Interviewer: The target is a bacterial transcriptional regulator of the PadR-like family, with this sequence: MRTVDFHILLSLLDHQRHGYGIIKEVEAMTSGDVRMGPGTLYGSIKRLINLGLIIESKKRPSAKDDDERRRCYYRVTAAGIKATRAECERLQSLLEIARVKKGPEFTSMVGVG

The starting design is a minibinder of 63 residues: GSEEEEEEDEKELIALMLNFAFFSQEFRRAEREGKSEGEVFELFEKTEEAYNELDSHVEKINQ

Backbone model:
Amino acid sequence: MRTVDFHILLSLLDHQRHGYGIIKEVEAMTSGDVRMGPGTLYGSIKRLINLGLIIESKKRPSAKDDDERRRCYYRVTAAGIKATRAECERLQSLLEIARVKKGPEFTSMVGVG
Amino acid sequence: GSEEEEEEDEKELIALMLNFAFFSQEFRRAEREGKSEGEVFELFEKTEEAYNELDSHVEKINQ
Repeated sequence: MRTVDFHILLSLLDHQRHGYGIIKEVEAMTSGDVRMGPGTLYGSIKRLINLGLIIESKKRPSAKDDDERRRCYYRVTAAGIKATRAECERLQSLLEIARVKKGPEFTSMVGVG
Repeated sequence: GSEEEEEEDEKELIALMLNFAFFSQEFRRAEREGKSEGEVFELFEKTEEAYNELDSHVEKINQ
């Protein structure tokens, strides 16, 4: 799985977010190491939608009182949850290989990414 | 569809790409400069609108 796609999926595991919310959550999850630009964000979103891993979810427009803030929210699908779990398991297996080769303490406090 | 339509589609594509690039850059600049969350968010909304216009046009010409 592409790293940016995985970050976006992780950012959506707890609840839906709009595009700016995804950028901010990924930045927070990675302690500032990952700061997506809009081009990267929308390229990944389009790919994830085409794969069926996320969908657009439009909140019902706040009637006439804040229609100018009609945002496209994204949520993870059941397939997206399954793919995210599979990627987590794949990464856990790679961590285990590193520990076998260099010892269990090799991966303590290793940064994400 | 004709040669004139293809040329107009290409001109519009370029204009939409430049518009998206402009707002993307302004958004990134506002982030780097520590502008208020409201200012940054407003630039992101303009960037998102520019993306949606660009993407819609690309889908139209690739039909």

Where do they meet?

Designer: The binder's first helix lies against the target's Tyr20, Ile23 and the stretch from Gly37 to Gly39. Its second helix shares much of that surface and extends to the target's Tyr42 and the positively charged Lys46, Arg69 and Arg71. These structures, like the direction of every change in binding, come from computation and have not been checked by measurement.

Interviewer: What happens on changing the binder's phenylalanine 41 to glutamate, in the second helix?

Designer: Predicted affinity increases. Phe41 rests against the target's Tyr20, Arg69 and Arg71. Glutamate keeps the Tyr20 contact and forms a salt bridge with Arg71, so an acid probably suits this positive patch better than an aromatic ring. This variant becomes the working design, the basis for further mutations and comparisons.

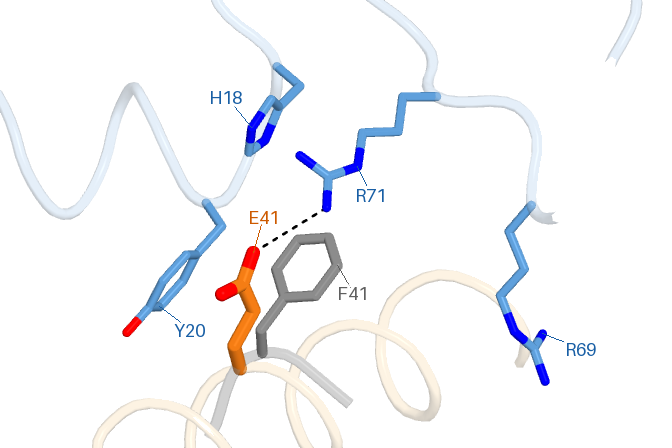
Phenylalanine 41 to glutamate, with the old side chain gray, the new one orange and target residues His18, Tyr20, Arg69 and Arg71 blue. The close-ups each come from a single predicted structure, whose polar contacts are dashed; some don't hold up in repeat predictions, and the text doesn't count them.

Interviewer: And glutamate 48 to lysine, on the same helix?

Designer: That is predicted to diminish binding greatly. Glu48 lies against the target's Tyr42 and hydrogen bonds to it. Lysine cannot accept a hydrogen bond as a carboxylate does, which may matter, but the variant cannot be placed reliably on the target. Glu48 stays.

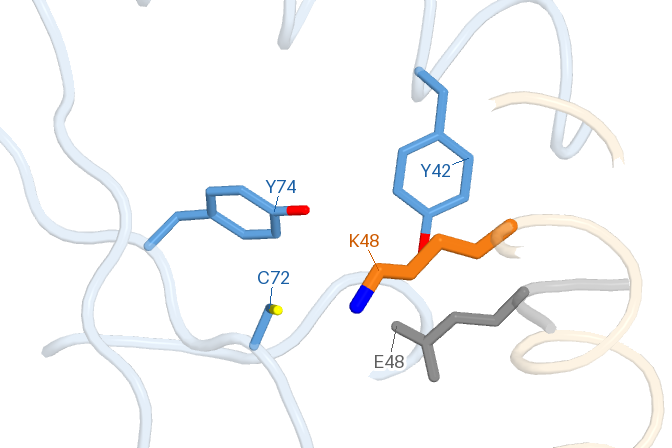
Glutamate 48 to lysine, with target residues Tyr42, Cys72 and Tyr74.

Interviewer: In the first helix, what about phenylalanine 27 to isoleucine?

Designer: It is expected to reduce affinity sharply. Phe27 covers a nonpolar surface made by the target's Tyr20, Ile23 and Pro38. Isoleucine's contacts are uncertain, but although it is also hydrophobic, it may be too short to span that surface.

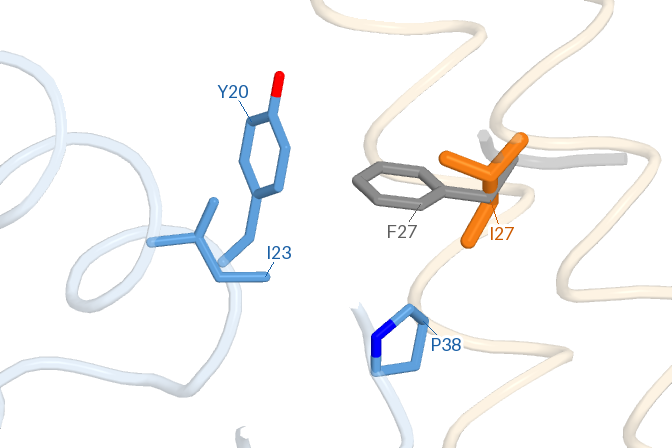
Phenylalanine 27 to isoleucine, beside the target's Tyr20, Ile23 and Pro38.

Interviewer: How does phenylalanine 44 to glycine fare?

Designer: It is predicted to destabilize the complex severely. From the second helix, Phe44 nestles among the target's Gly19, Tyr20, Ile23, Leu41 and Tyr42. No dependable binding arrangement emerges with glycine, which presumably leaves a cavity and may also loosen the helix.

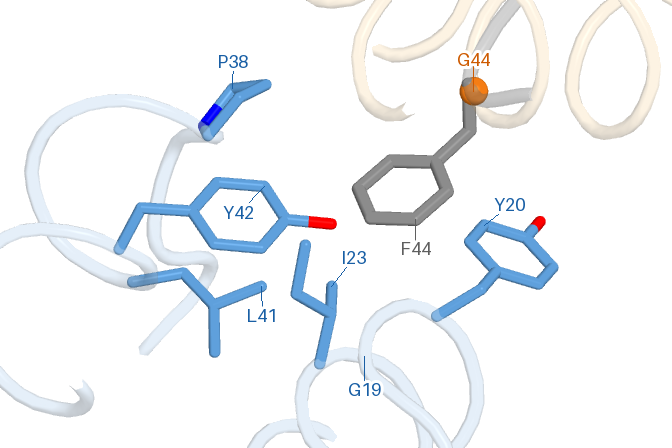
Phenylalanine 44 to glycine, laid onto the earlier design's pose, with target residues Gly19, Tyr20, Ile23, Leu41 and Tyr42.

Interviewer: What does phenylalanine 20 to leucine do in the first helix?

Designer: Predicted affinity decreases steeply. In the working design, Phe20 lies over the target's Pro38, Gly39 and Tyr42. Proline rings and the exposed backbone at glycine make good partners for a flat aromatic face. Leucine lacks that face, a plausible cause, though its position is unresolved.

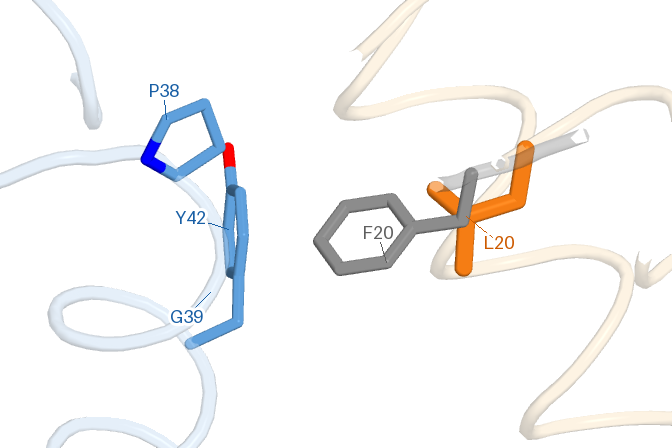
Phenylalanine 20 to leucine, with the target's Pro38, Gly39 and Tyr42.

Interviewer: One turn along, serine 24 to histidine?

Designer: That mutation is predicted to be highly damaging. The small Ser24 sits against the target's Pro38. There is no trustworthy model of the bound variant, but a histidine ring may be too bulky to let the helix approach as closely.

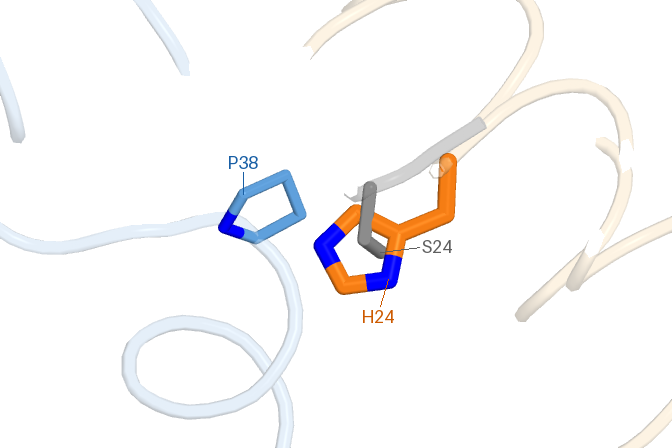
Serine 24 to histidine, next to the target's Pro38.

Interviewer: What about aspartate 55 to alanine, toward the end of the second helix?

Designer: It is expected to reduce affinity, though less drastically. Asp55 forms a salt bridge with the target's Lys46, whereas alanine makes no lasting contact with the target. Losing that charge pair is the likely cost, and Asp55 is kept.

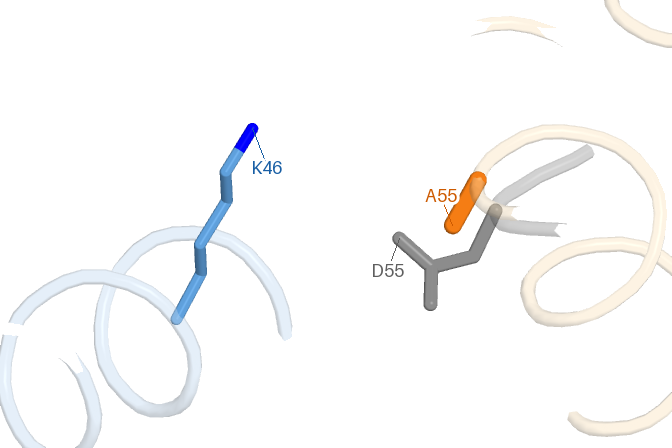
Aspartate 55 to alanine, with the target's Lys46.

Interviewer: And phenylalanine 44 to isoleucine?

Designer: This is predicted to diminish binding by a wide margin. How the variant would dock is unclear. Isoleucine branches close to the backbone and probably cannot fill the space the ring occupies between the target's Tyr20, Ile23, Leu41 and Tyr42.

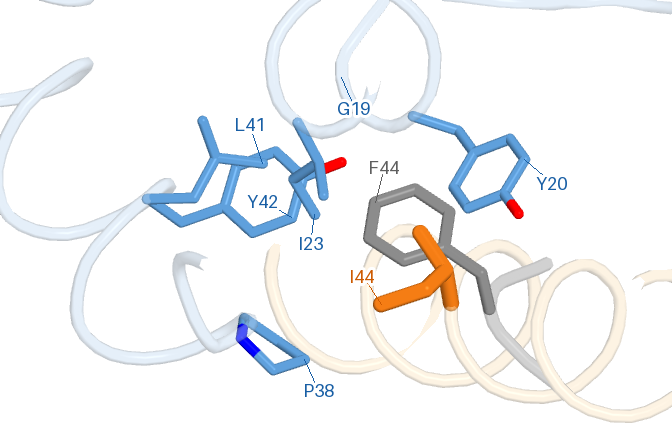
Phenylalanine 44 to isoleucine, among target residues Gly19, Tyr20, Ile23, Leu41 and Tyr42.

Interviewer: What comes of phenylalanine 20 to histidine?

Designer: A large decrease in predicted affinity, with no settled placement for the binder. Histidine offers a flat ring, but a smaller and more polar one, which may be a poor replacement for phenylalanine over the target's Pro38 and Gly39.

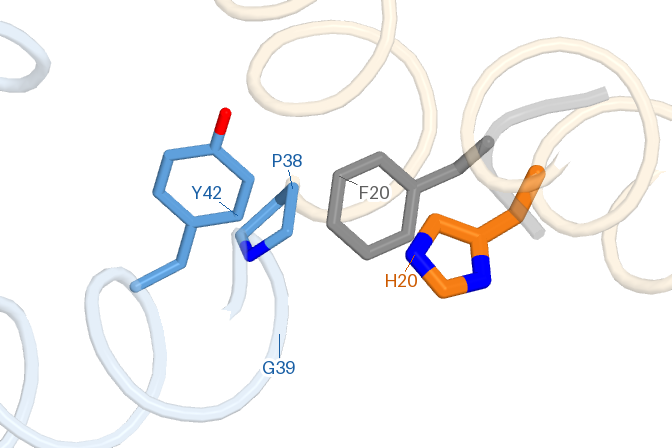
Phenylalanine 20 to histidine, beside the target's Pro38, Gly39 and Tyr42.

Interviewer: How about phenylalanine 27 to glutamate?

Designer: It is predicted to destabilize the complex greatly. The new contacts cannot be assigned, but the original arrangement would put a charge against the target's nonpolar Ile23 and Pro38. Taken with the isoleucine variant, this suggests the position needs both breadth and hydrophobicity.

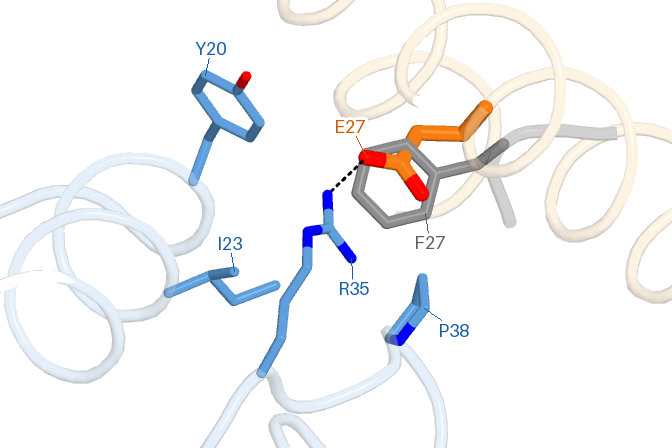
Phenylalanine 27 to glutamate, with target residues Tyr20, Ile23, Arg35 and Pro38.

Interviewer: What is the effect of glutamate 41 to valine?

Designer: Valine is expected to reduce affinity markedly. Glu41 touches the target's Tyr20 and pairs with its Arg71, while the variant's bound geometry is in doubt. Valine is uncharged, short and less comfortable in a helix, and any of these could contribute. Glu41 remains.

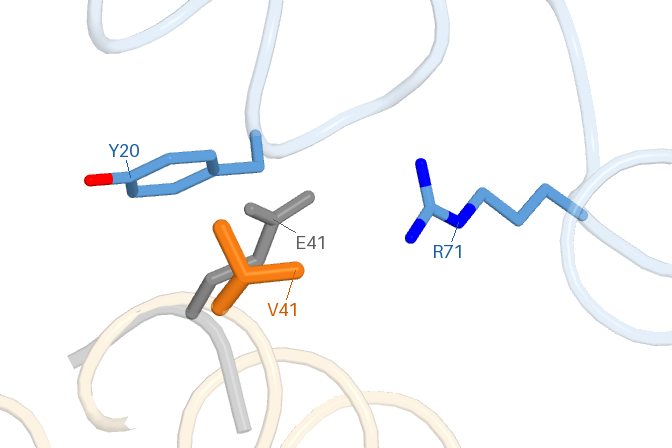
Glutamate 41 to valine, near the target's Tyr20 and Arg71.

Interviewer: And the binder's phenylalanine 20 to tyrosine?

Designer: That is predicted to be very damaging, although it adds only a hydroxyl. Perhaps the fit against the target's Pro38, Gly39 and Tyr42 leaves that group no room or no hydrogen-bond partner. The modelled complex is too uncertain to say.

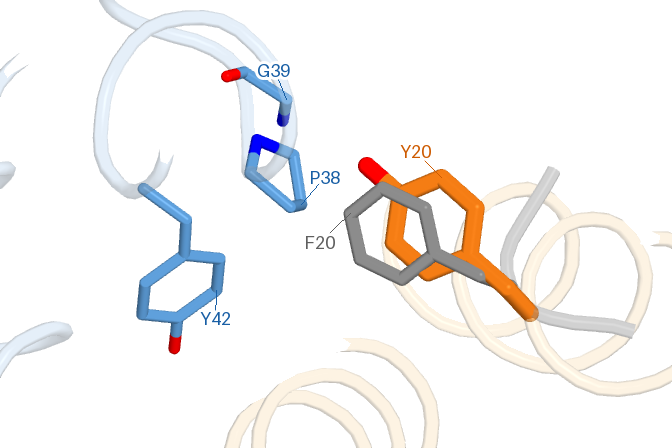
Phenylalanine 20 to tyrosine, with target residues Pro38, Gly39 and Tyr42.

Interviewer: What about phenylalanine 20 to glutamine?

Designer: Predicted affinity again decreases sharply, and no clear binding mode appears. Glutamine is flexible and polar, with no ring to lay over the target's Pro38 and Gly39. Together, the variants here suggest that phenylalanine's size, flatness and nonpolar character all count.

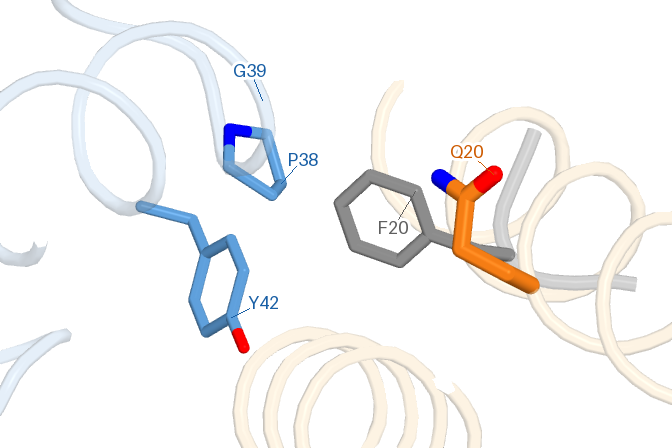
Phenylalanine 20 to glutamine, alongside the target's Pro38, Gly39 and Tyr42.

Interviewer: How does glutamate 48 to phenylalanine turn out?

Designer: It is predicted to diminish binding heavily. A ring could in principle stack on the target's Tyr42, but no convincing arrangement supports that. Like lysine, phenylalanine removes the carboxylate that hydrogen bonds to Tyr42, which may explain both results.

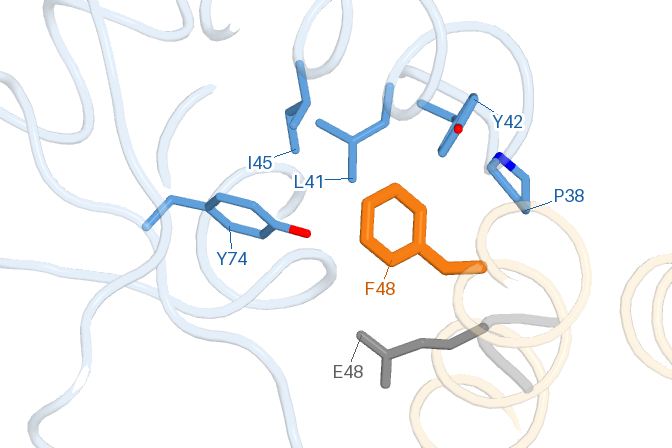
Glutamate 48 to phenylalanine, with target residues Pro38, Leu41, Tyr42, Ile45 and Tyr74.

Interviewer: Back in the first helix, arginine 28 to methionine?

Designer: This mutation is predicted to boost binding. In the working design, Arg28 touches the target's Gly37, and methionine reaches both Gly37 and Pro38. A flexible nonpolar chain plausibly suits the proline better.

Contacts shift elsewhere too. The binder's Glu45 comes against the target's Arg69 and forms a salt bridge, while the binder's Glu31 loses a salt bridge with the target's Arg35 and ends up near the target's like-charged Glu27. The benefit may therefore not be purely local. Met28 joins Glu41 in the working design.

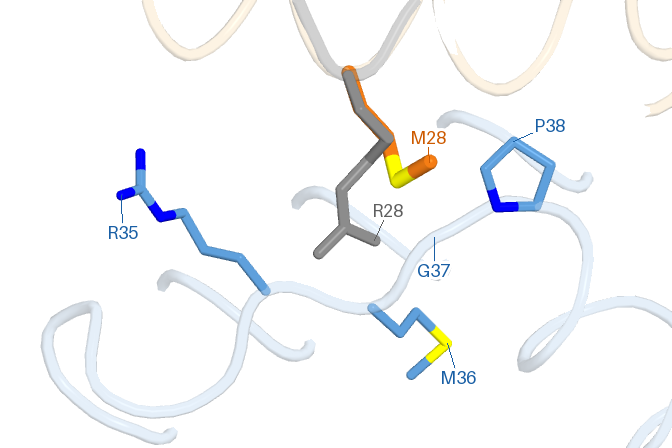
Arginine 28 to methionine, with the target's Arg35, Met36, Gly37 and Pro38.

Interviewer: What happens with valine 40 to phenylalanine?

Designer: It is predicted to destabilize the complex strongly. Val40, early in the second helix, leans on the target's Tyr20. The new ring has no well-defined position, but it could crowd that tyrosine, which the binder's Phe27, Glu41 and Phe44 also touch. Val40 stays.

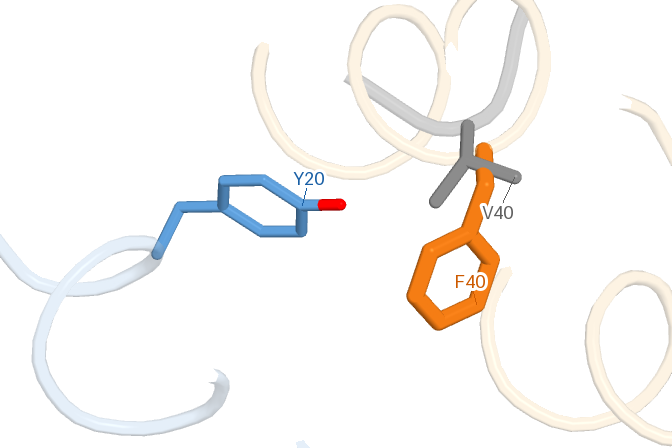
Valine 40 to phenylalanine, beside the target's Tyr20.

Interviewer: And glutamate 45 to aspartate, on that same helix?

Designer: It is expected to enhance affinity. Glu45 pairs with the target's Arg69, whereas the shorter aspartate forms its salt bridge with Arg71. Meanwhile the binder's Glu48 gains contact with the target's Cys72, and Met28 of the binder loses touch with the target's Gly37. Since the charge is unchanged, the gain probably reflects reach and geometry. Asp45 is carried forward.

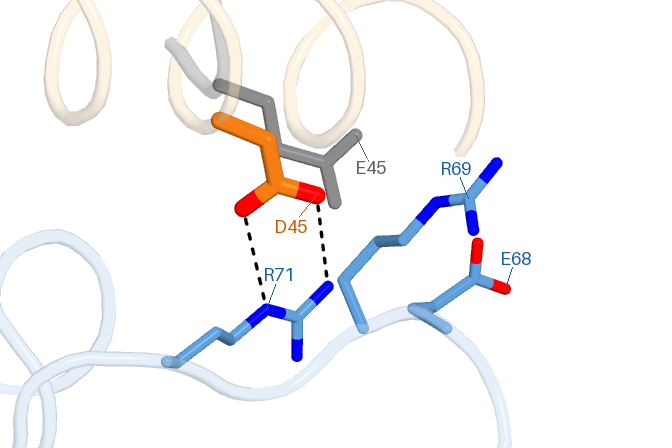
Glutamate 45 to aspartate, with target residues Glu68, Arg69 and Arg71.

Interviewer: What does phenylalanine 44 to leucine do?

Designer: Predicted affinity decreases greatly. Leucine still meets the target's Gly19, Tyr20, Ile23 and Tyr42, but trades Leu41 for Pro38. The target's Tyr42 also loses its contact with the binder's Phe20 and its hydrogen bond to Glu48.

The binder's Glu41 gains a hydrogen bond to the target's His18 and contact with Arg71, and the binder's Glu31 is no longer close to the target's Glu27, yet these changes do not compensate. The full ring seems needed to reach the target's Leu41 and keep the binder seated around Tyr42, so Phe44 is retained.

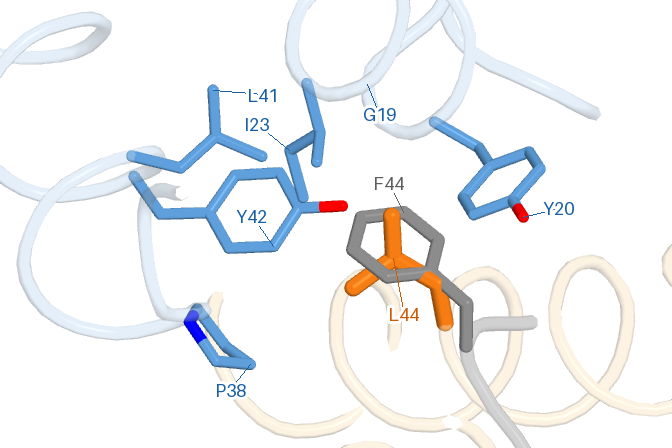
Phenylalanine 44 to leucine, among the target's Gly19, Tyr20, Ile23, Pro38, Leu41 and Tyr42.

Interviewer: How about glutamate 41 to methionine?

Designer: It is predicted to be tolerated, with binding about unchanged. By now Glu41 rests on the target's Tyr20 without its earlier salt bridge to Arg71, which pairs with the binder's Asp45. Methionine keeps the Tyr20 contact and also touches the target's His18 and Arg71. In this setting a long, flexible side chain appears to serve with or without a charge. The working design keeps glutamate.

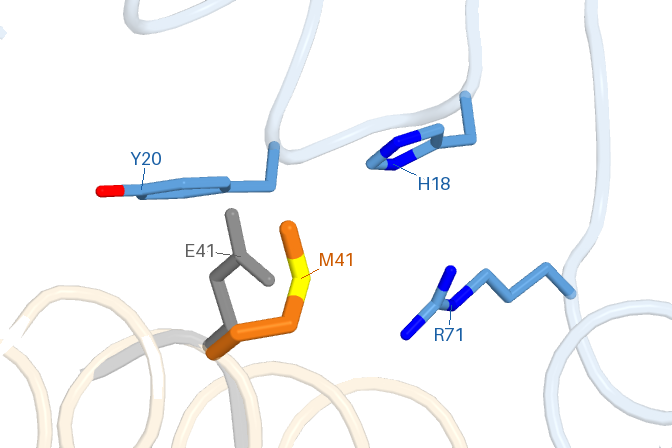
Glutamate 41 to methionine, with target residues His18, Tyr20 and Arg71.

Interviewer: Which design comes out best overall?

Designer: The one combining phenylalanine 41 to glutamate, arginine 28 to methionine and glutamate 45 to aspartate. Its predicted affinity is far higher than the starting design's, and its interface is modelled with confidence.

Its sequence is: GSEEEEEEDEKELIALMLNFAFFSQEFMRAEREGKSEGEVEELFDKTEEAYNELDSHVEKINQ

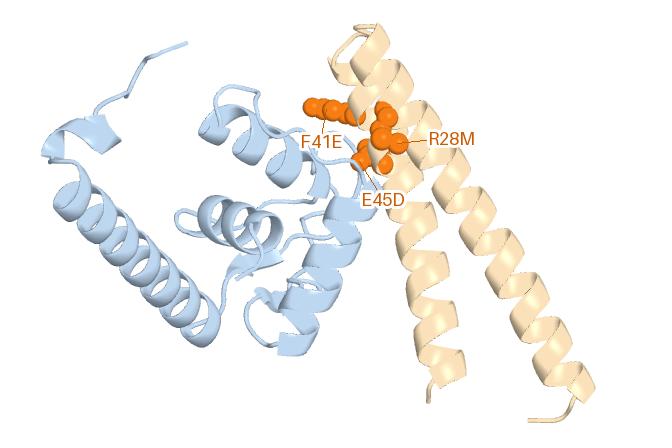
The whole final complex, with the target pale blue, the binder pale orange and the side chains that differ from the start as orange spheres.

Interviewer: So what does this target want from a binder?

Designer: The predictions favor phenylalanines at binder positions 20, 27 and 44, covering the surface around the target's Tyr20, Ile23, Pro38 and Tyr42. Beside those rings, they prefer the binder's compact Ser24 and Val40, with a nonpolar Met28 against the target's Pro38.

Around that core they favor well-placed acids on the binder: Glu48 to hydrogen bond with the target's Tyr42, Asp45 to pair with its Arg71, and Asp55 to pair with its Lys46. Binder position 41 appears to suit a long, flexible side chain, either glutamate or, with Met28 and Asp45 present, methionine.

They argue against replacing the core phenylalanines, even with close relatives, and against bulky rings at binder positions 24 and 40, valine at 41, or removing the acids at 48 and 55.